The target is protein D3 isoform X3 from Bemisia tabaci.

Target sequence: MYAHFDELTVTWISNETGEKIISNFGNVIRPQDLINIPTVEWKAEPNTNYTIIISEIDAPCRSSRYKVEKQVWLVVNIPQTNISAGKTLTSYARPTPWADSGEIRVQVSVYKQHKPGIDWSWVPRLYEKASDRSRECFSSKNFTQKYGMSDVIALNFFLTEWNPKVTYPEDEYESYEDEAQWL

Starting binder: MTEKEKKKAELKEKRKRNLKKFEEFIEAYAEAAASSDDEDGKEYEDQIIEQLKELLEKLKKKIEE

Predicted complex (target, then binder):
Amino acid sequence: MYAHFDELTVTWISNETGEKIISNFGNVIRPQDLINIPTVEWKAEPNTNYTIIISEIDAPCRSSRYKVEKQVWLVVNIPQTNISAGKTLTSYARPTPWADSGEIRVQVSVYKQHKPGIDWSWVPRLYEKASDRSRECFSSKNFTQKYGMSDVIALNFFLTEWNPKVTYPEDEYESYEDEAQWL
Amino acid sequence: MTEKEKKKAELKEKRKRNLKKFEEFIEAYAEAAASSDDEDGKEYEDQIIEQLKELLEKLKKKIEE
Repeated sequence: MYAHFDELTVTWISNETGEKIISNFGNVIRPQDLINIPTVEWKAEPNTNYTIIISEIDAPCRSSRYKVEKQVWLVVNIPQTNISAGKTLTSYARPTPWADSGEIRVQVSVYKQHKPGIDWSWVPRLYEKASDRSRECFSSKNFTQKYGMSDVIALNFFLTEWNPKVTYPEDEYESYEDEAQWL
Repeated sequence: MTEKEKKKAELKEKRKRNLKKFEEFIEAYAEAAASSDDEDGKEYEDQIIEQLKELLEKLKKKIEE
């Protein structure tokens, strides 16, 4: 089997400056520049569905001794590159570094789906106001293996760090203790 | 050293720091792949890791040019 990933093109528009901010394999992006959903571009095959996973890979998980992730964005069933036609399982919420976290790493990955008609009903739907706890303890490796899409075809990452000057909207938590673990 | 040369040196150091972060990312990626005891896709993940290393070396060369 020949494996090949492309450098994933991921772009935000800064609310502060209007400038385009890109992910480029280890650059630091300020949290205030990550507020809006990014544009994501890759080379898609005809008649093929894709999955986008954006996750923080340095997030702690109290119930796992393995490295796991905190979900930022999860969209499945994307026809070619038409992300708006996909099914959003985890709504985008900007990465949330914390005071004293240092720079946290955020991975952006696109996977090719090989199976039609996947039943997503067992995957919880996490809306923007979903608690941090419900987003935590995610394994993109286990998720993609379970649904037969372990072939990453595009990849990038960046860093972000806490900024005390960023004002976050007040979040209402809908938290269920066992939701973060089932993947 | 001129102001232009000082800014160029600062940009070069920023890029070197980013490449160190990329190296650390590759290590974490490889650890995640190895810590799963699932052998499915192991060969695929190893090839991805090798391609990440090749990209890193390509970017290192560009900084020194």

Every structure and outcome here comes from a structure prediction model, and none has been tested by experiment.

## Round 1: A28D/Q47H

Mutating the binder to A28D/Q47H is predicted to leave binding about the same. In helix 1, D28 gains a salt bridge to target R105. In helix 2, H47 rests against target Y2 but loses glutamine's hydrogen bonds to the backbone of target M1 and A3, and binder Q51 loses its backbone bonds too. Gains and losses may cancel. The starting design remains the template.

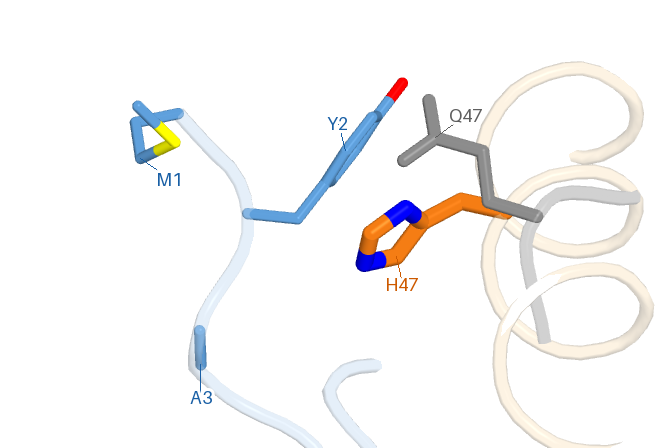
Q47H near target M1, Y2 and A3, with the old side chain gray, the new one orange and target residues blue. Here and below, any dashes link polar atoms that lie close in one sampled model; some don't hold up in repeat predictions, and the text doesn't count them.

## Round 2: F22M/Q47I

F22M/Q47I is computed to be strongly unfavorable. In the template, binder F22 lies against target F25 and F157, while Q47 donates hydrogen bonds that an isoleucine side chain cannot. The variant has no reliable placement on the target, so its contacts cannot show which mutation is responsible.

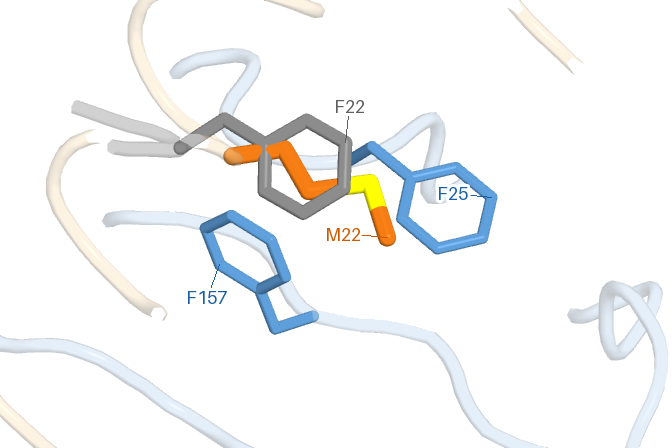
F22M beside target F25 and F157.

## Round 3: K21F/Q51Y

K21F/Q51Y is expected to be a much weaker binder. Phenylalanine cannot keep K21's salt bridge to target E103, and tyrosine may be too bulky where Q51 bonds to the backbone of target A3 and F5. Both explanations are tentative, since the complex is too uncertain to read.

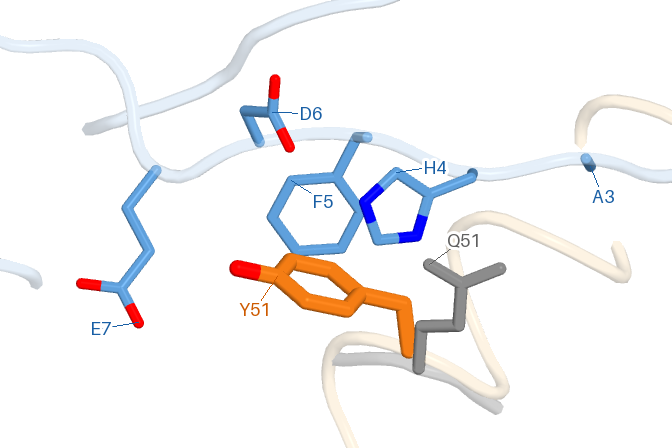
Q51Y overlaid on the template's pose, near target A3 through E7.

## Round 4: F22L/I48L

F22L/I48L is predicted to weaken binding sharply. Binder I48 normally nestles among target A3, F5 and V152. Both replacements stay hydrophobic, yet no dependable pose emerges, suggesting that shape matters at one or both sites.

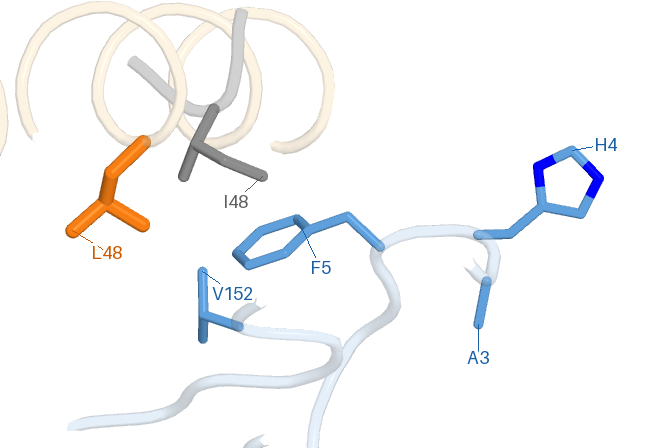
I48L among target A3, H4, F5 and V152.

## Round 5: F22M/E43R

F22M/E43R is computed to be favorable and becomes the template. The flexible M22 keeps phenylalanine's partners, target F25 and F157, while R43, like E43, makes no lasting contact. The binder repositions: Y29 gains a hydrogen bond to target Q107, and Y44 trades its bond to the backbone of target V152 for one to target Y111.

Neither mutation can take sole credit. Still, methionine is tolerated here, which casts suspicion on Q47I in round 2.

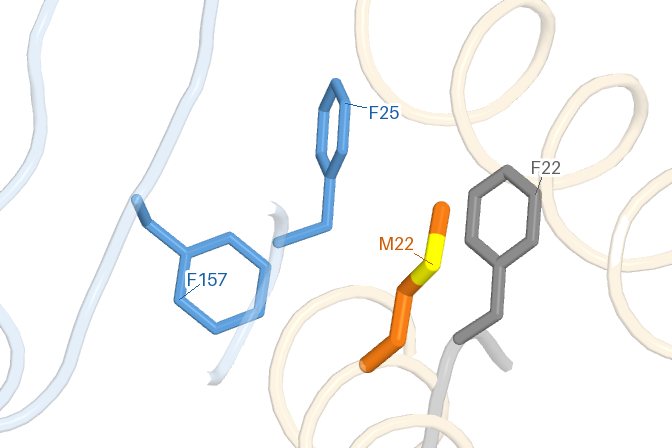
F22M against target F25 and F157.

## Round 6: A28D/Q51I

A28D/Q51I is expected to be a weaker binder than the new template. D28 again pairs with target R105. I51 keeps target F5 but leaves A3 for V152 and L155, and as the pose moves, binder F25 loses target L155. Since A28D appeared in a neutral pair earlier, the branched, nonpolar I51 is the likelier cause.

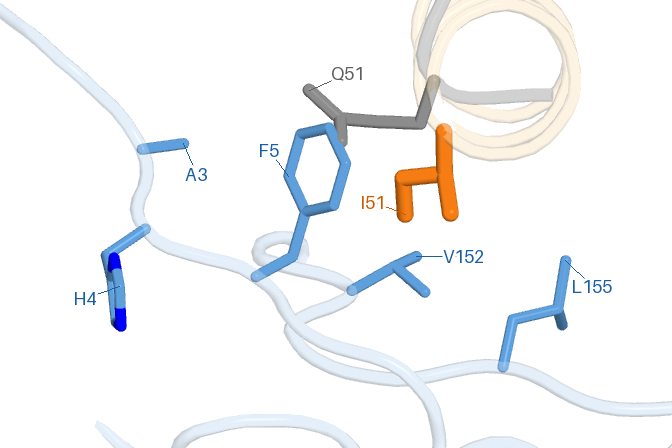
Q51I with target A3, F5, V152 and L155.

## Round 7: D37W/Q47L

D37W/Q47L is predicted to weaken binding greatly. In the current template, Q47 hydrogen-bonds to the backbone of target S150 and V152. Leucine cannot do so and finds no stable partner, and the binder shifts. Loop position 37 stays off the target with either residue. Together with round 2, this suggests that position 47 needs a polar side chain.

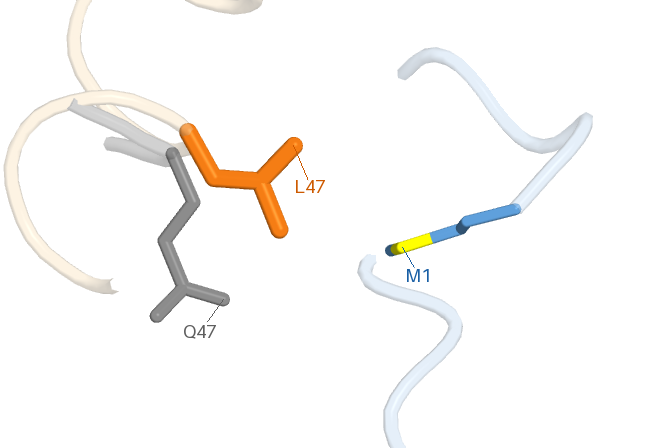
Q47L near target M1, with the template overlaid on the new pose.

## Round 8: R15F/Y29W

The pair R15F/Y29W is computed to be highly unfavorable. Binder R15 has no regular target partner, whereas Y29 hydrogen-bonds to target Q107. Tryptophan is larger and lacks the hydroxyl, a plausible problem, but the variant's position is too uncertain to confirm it.

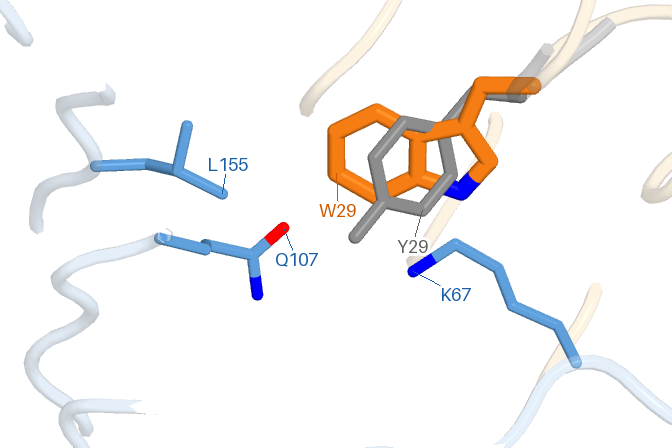
Y29W overlaid on the template's pose, near target K67, Q107 and L155.

## Round 9: L11K/E45Y

With L11K/E45Y, predicted binding is essentially unchanged. K11 forms a salt bridge to target D178, where leucine had no partner. Y45 still leans on target K141 but gives up glutamate's salt bridge to it. One charge pair may compensate for the other, and the template is kept.

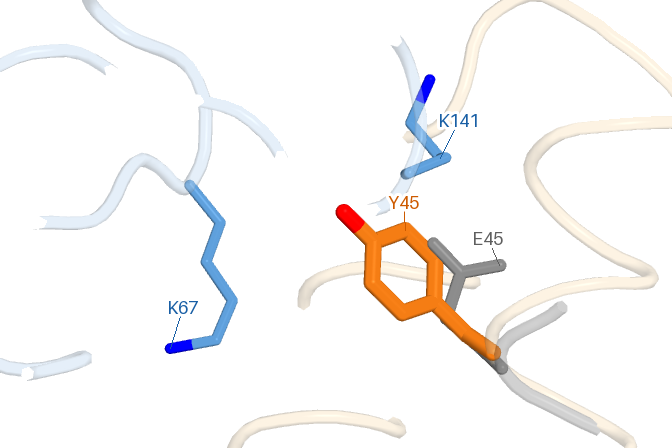
E45Y near target K67 and K141.

## Round 10: K14D/L59T

K14D/L59T is predicted to weaken binding. Neither original residue holds onto the target; D14 only grazes target N24, and T59 stays clear. Elsewhere, binder F25 loses target L155 and binder K58 loses its salt bridge to target D6. The mutated sites' contacts do not explain the result, though aspartate and threonine both tend to destabilize helices.

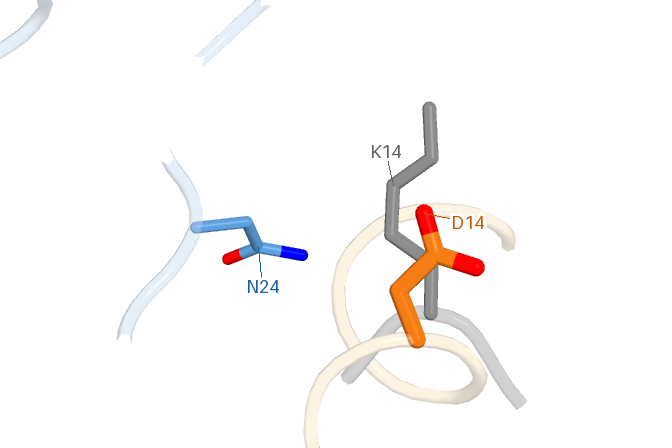
K14D near target N24, with the template overlaid on the new pose.

## Round 11: A28S/L59F

A28S/L59F is computed to be roughly neutral. S28 merely brushes target K67 and R105, while the larger F59 reaches target F25. This added hydrophobic contact brings no evident benefit, and neither mutation is carried forward.

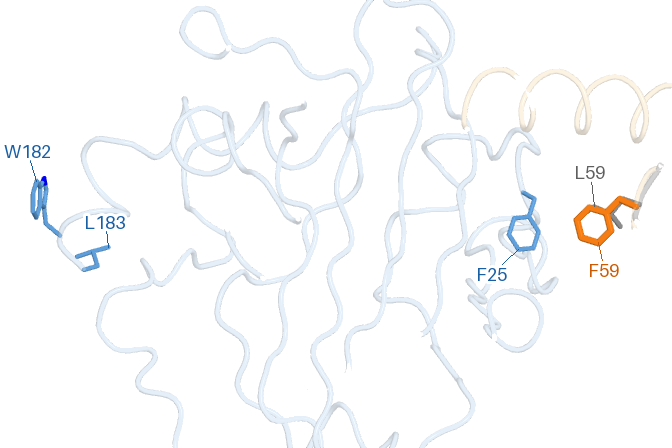
L59F near target F25, W182 and L183.

## Round 12: K21Y/Q51L

K21Y/Q51L is expected to be a far weaker binder. Y21 lies against target G26 and L159 without lysine's salt bridge to target E103. L51 leaves target A3 and F5 for V152, and in the shifted pose binder N18 loses target G26 and N27. Every replacement of Q51 has accompanied a predicted decline, though always alongside another mutation.

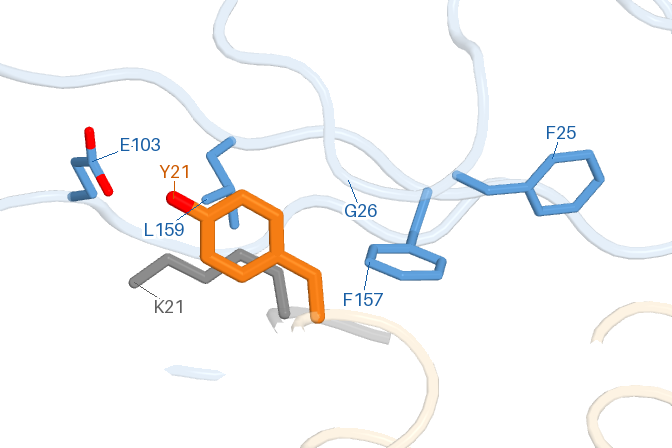
K21Y with target G26, E103 and L159.

## Round 13: R15H/R17Y

For R15H/R17Y, the computed effect is unfavorable. Y17 adds a hydrogen bond to target E103, and H15 remains unengaged. However, binder N18 loses target G26 and N27, and binder K58 parts from target D6. The new bond apparently does not make up for these losses.

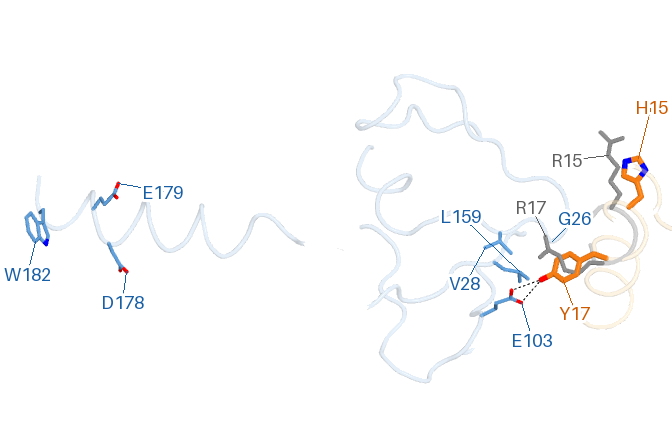
R17Y and R15H near target G26, E103, D178 and W182.

## Round 14: L19M/Y44I

L19M/Y44I is predicted to weaken binding severely. Binder Y44 hydrogen-bonds to target Y111 and rests against target Y111, K141 and V152. The shorter I44 loses all of this and meets only target S150. Position 19 has no persistent contact either way, so losing tyrosine's ring and hydroxyl probably explains the result.

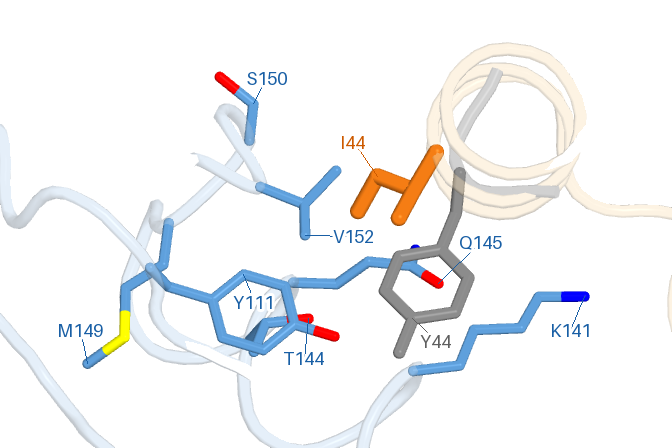
Y44I among target Y111, K141, S150 and V152.

## Round 15: R15N/F25L

R15N/F25L is expected to be a weaker binder. Binder F25 spans target I57, Q107, L155 and F157. Leucine keeps F157 and picks up target R105 but lets go of the rest, and the pose changes. It may be too small for this largely hydrophobic patch. N15 stays off the target, although its contribution cannot be excluded.

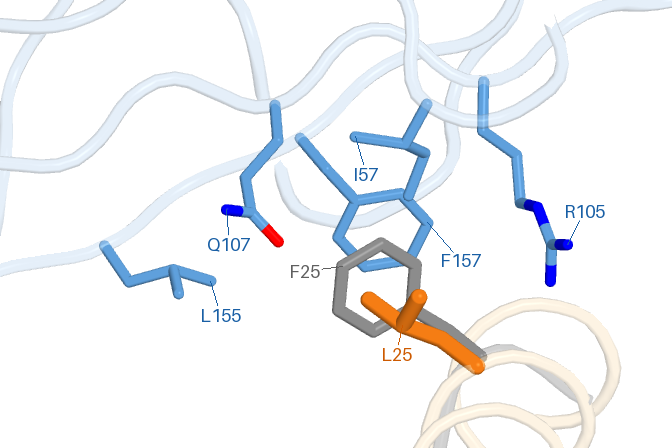
F25L with target I57, R105, Q107, L155 and F157.

## Round 16: I48F/L55T

I48F/L55T is computed to be very unfavorable. In the template, I48 fits against target V152 and L155, and L55 covers target F25. Phenylalanine may crowd the first site while threonine underfills the second, but no trustworthy pose is available to check. With round 4, this hints that position 48 prefers isoleucine's shape.

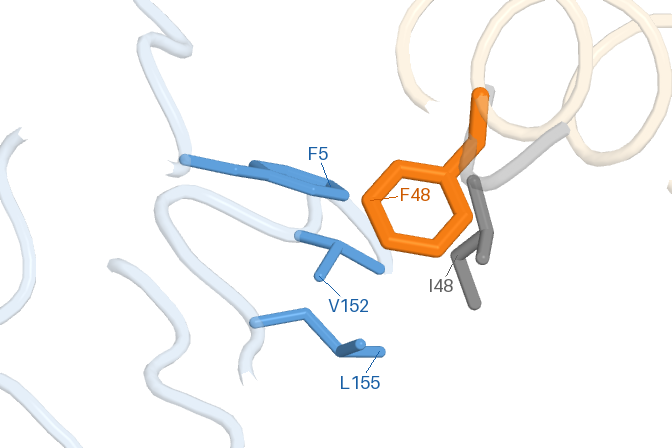
I48F overlaid on the template's pose, near target F5, V152 and L155.

## Round 17: K21N/S36D

K21N/S36D is predicted to strengthen binding and becomes the template. N21 gives up the salt bridge to target E103 but hydrogen-bonds to the backbone of target G26 and stays against target L159. In the binder's loop, D36 turns serine's glancing contact with target K141 into a salt bridge. Either mutation or both may help. Lysine is evidently dispensable at 21, so its lost charge alone is unlikely to explain rounds 3 and 12.

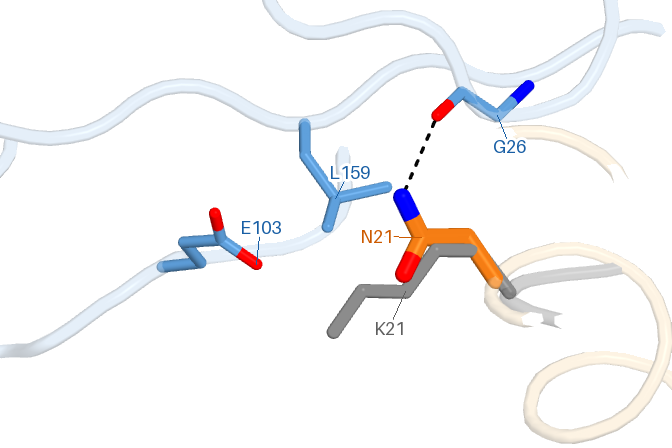
K21N with target G26, E103 and L159.

## What the target wants

The best design carries K21N/F22M/S36D/E43R. It has a confidently modelled interface and is expected to be a much stronger binder than the starting design.

Final binder: MTEKEKKKAELKEKRKRNLKNMEEFIEAYAEAAASDDDEDGKRYEDQIIEQLKELLEKLKKKIEE

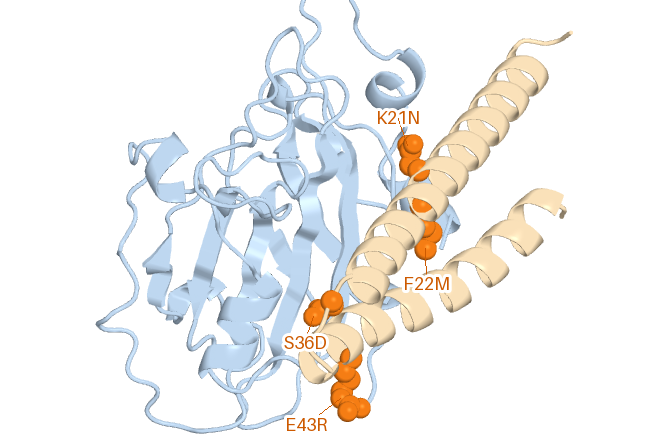
The final complex, with the target pale blue, the binder pale orange and side chains that differ from the start as orange spheres.

The predictions favor well-fitted hydrophobic side chains at the center. On binder helix 1, that means methionine at 22 against target F25 and F157, and phenylalanine at 25 across target I57, L155 and F157. On helix 2, I48 meets target V152 and L155, while L52 and L55 together cover target F5 and F25.

Around this center, they favor hydrogen-bonding residues: binder N21 for the backbone of target G26, Y29 for target Q107, Y44 for target Y111, and Q47 for the backbone of target S150 and V152. Binder N18 is best left against target G26 and N27, and Q51 against target A3 and F5. Complementary charges complete the interface, with binder D36 and E45 at target K141, R17 at target E103, and K58 at target D6.

The predictions argue against aliphatic residues at binder positions 47 and 51, aromatics at 21, smaller side chains at 25, 44 and 55, and reshaping 29 or 48. Because mutations came in pairs, each of these preferences is an inference. An extra contact seems to offer little when it comes at the expense of established ones.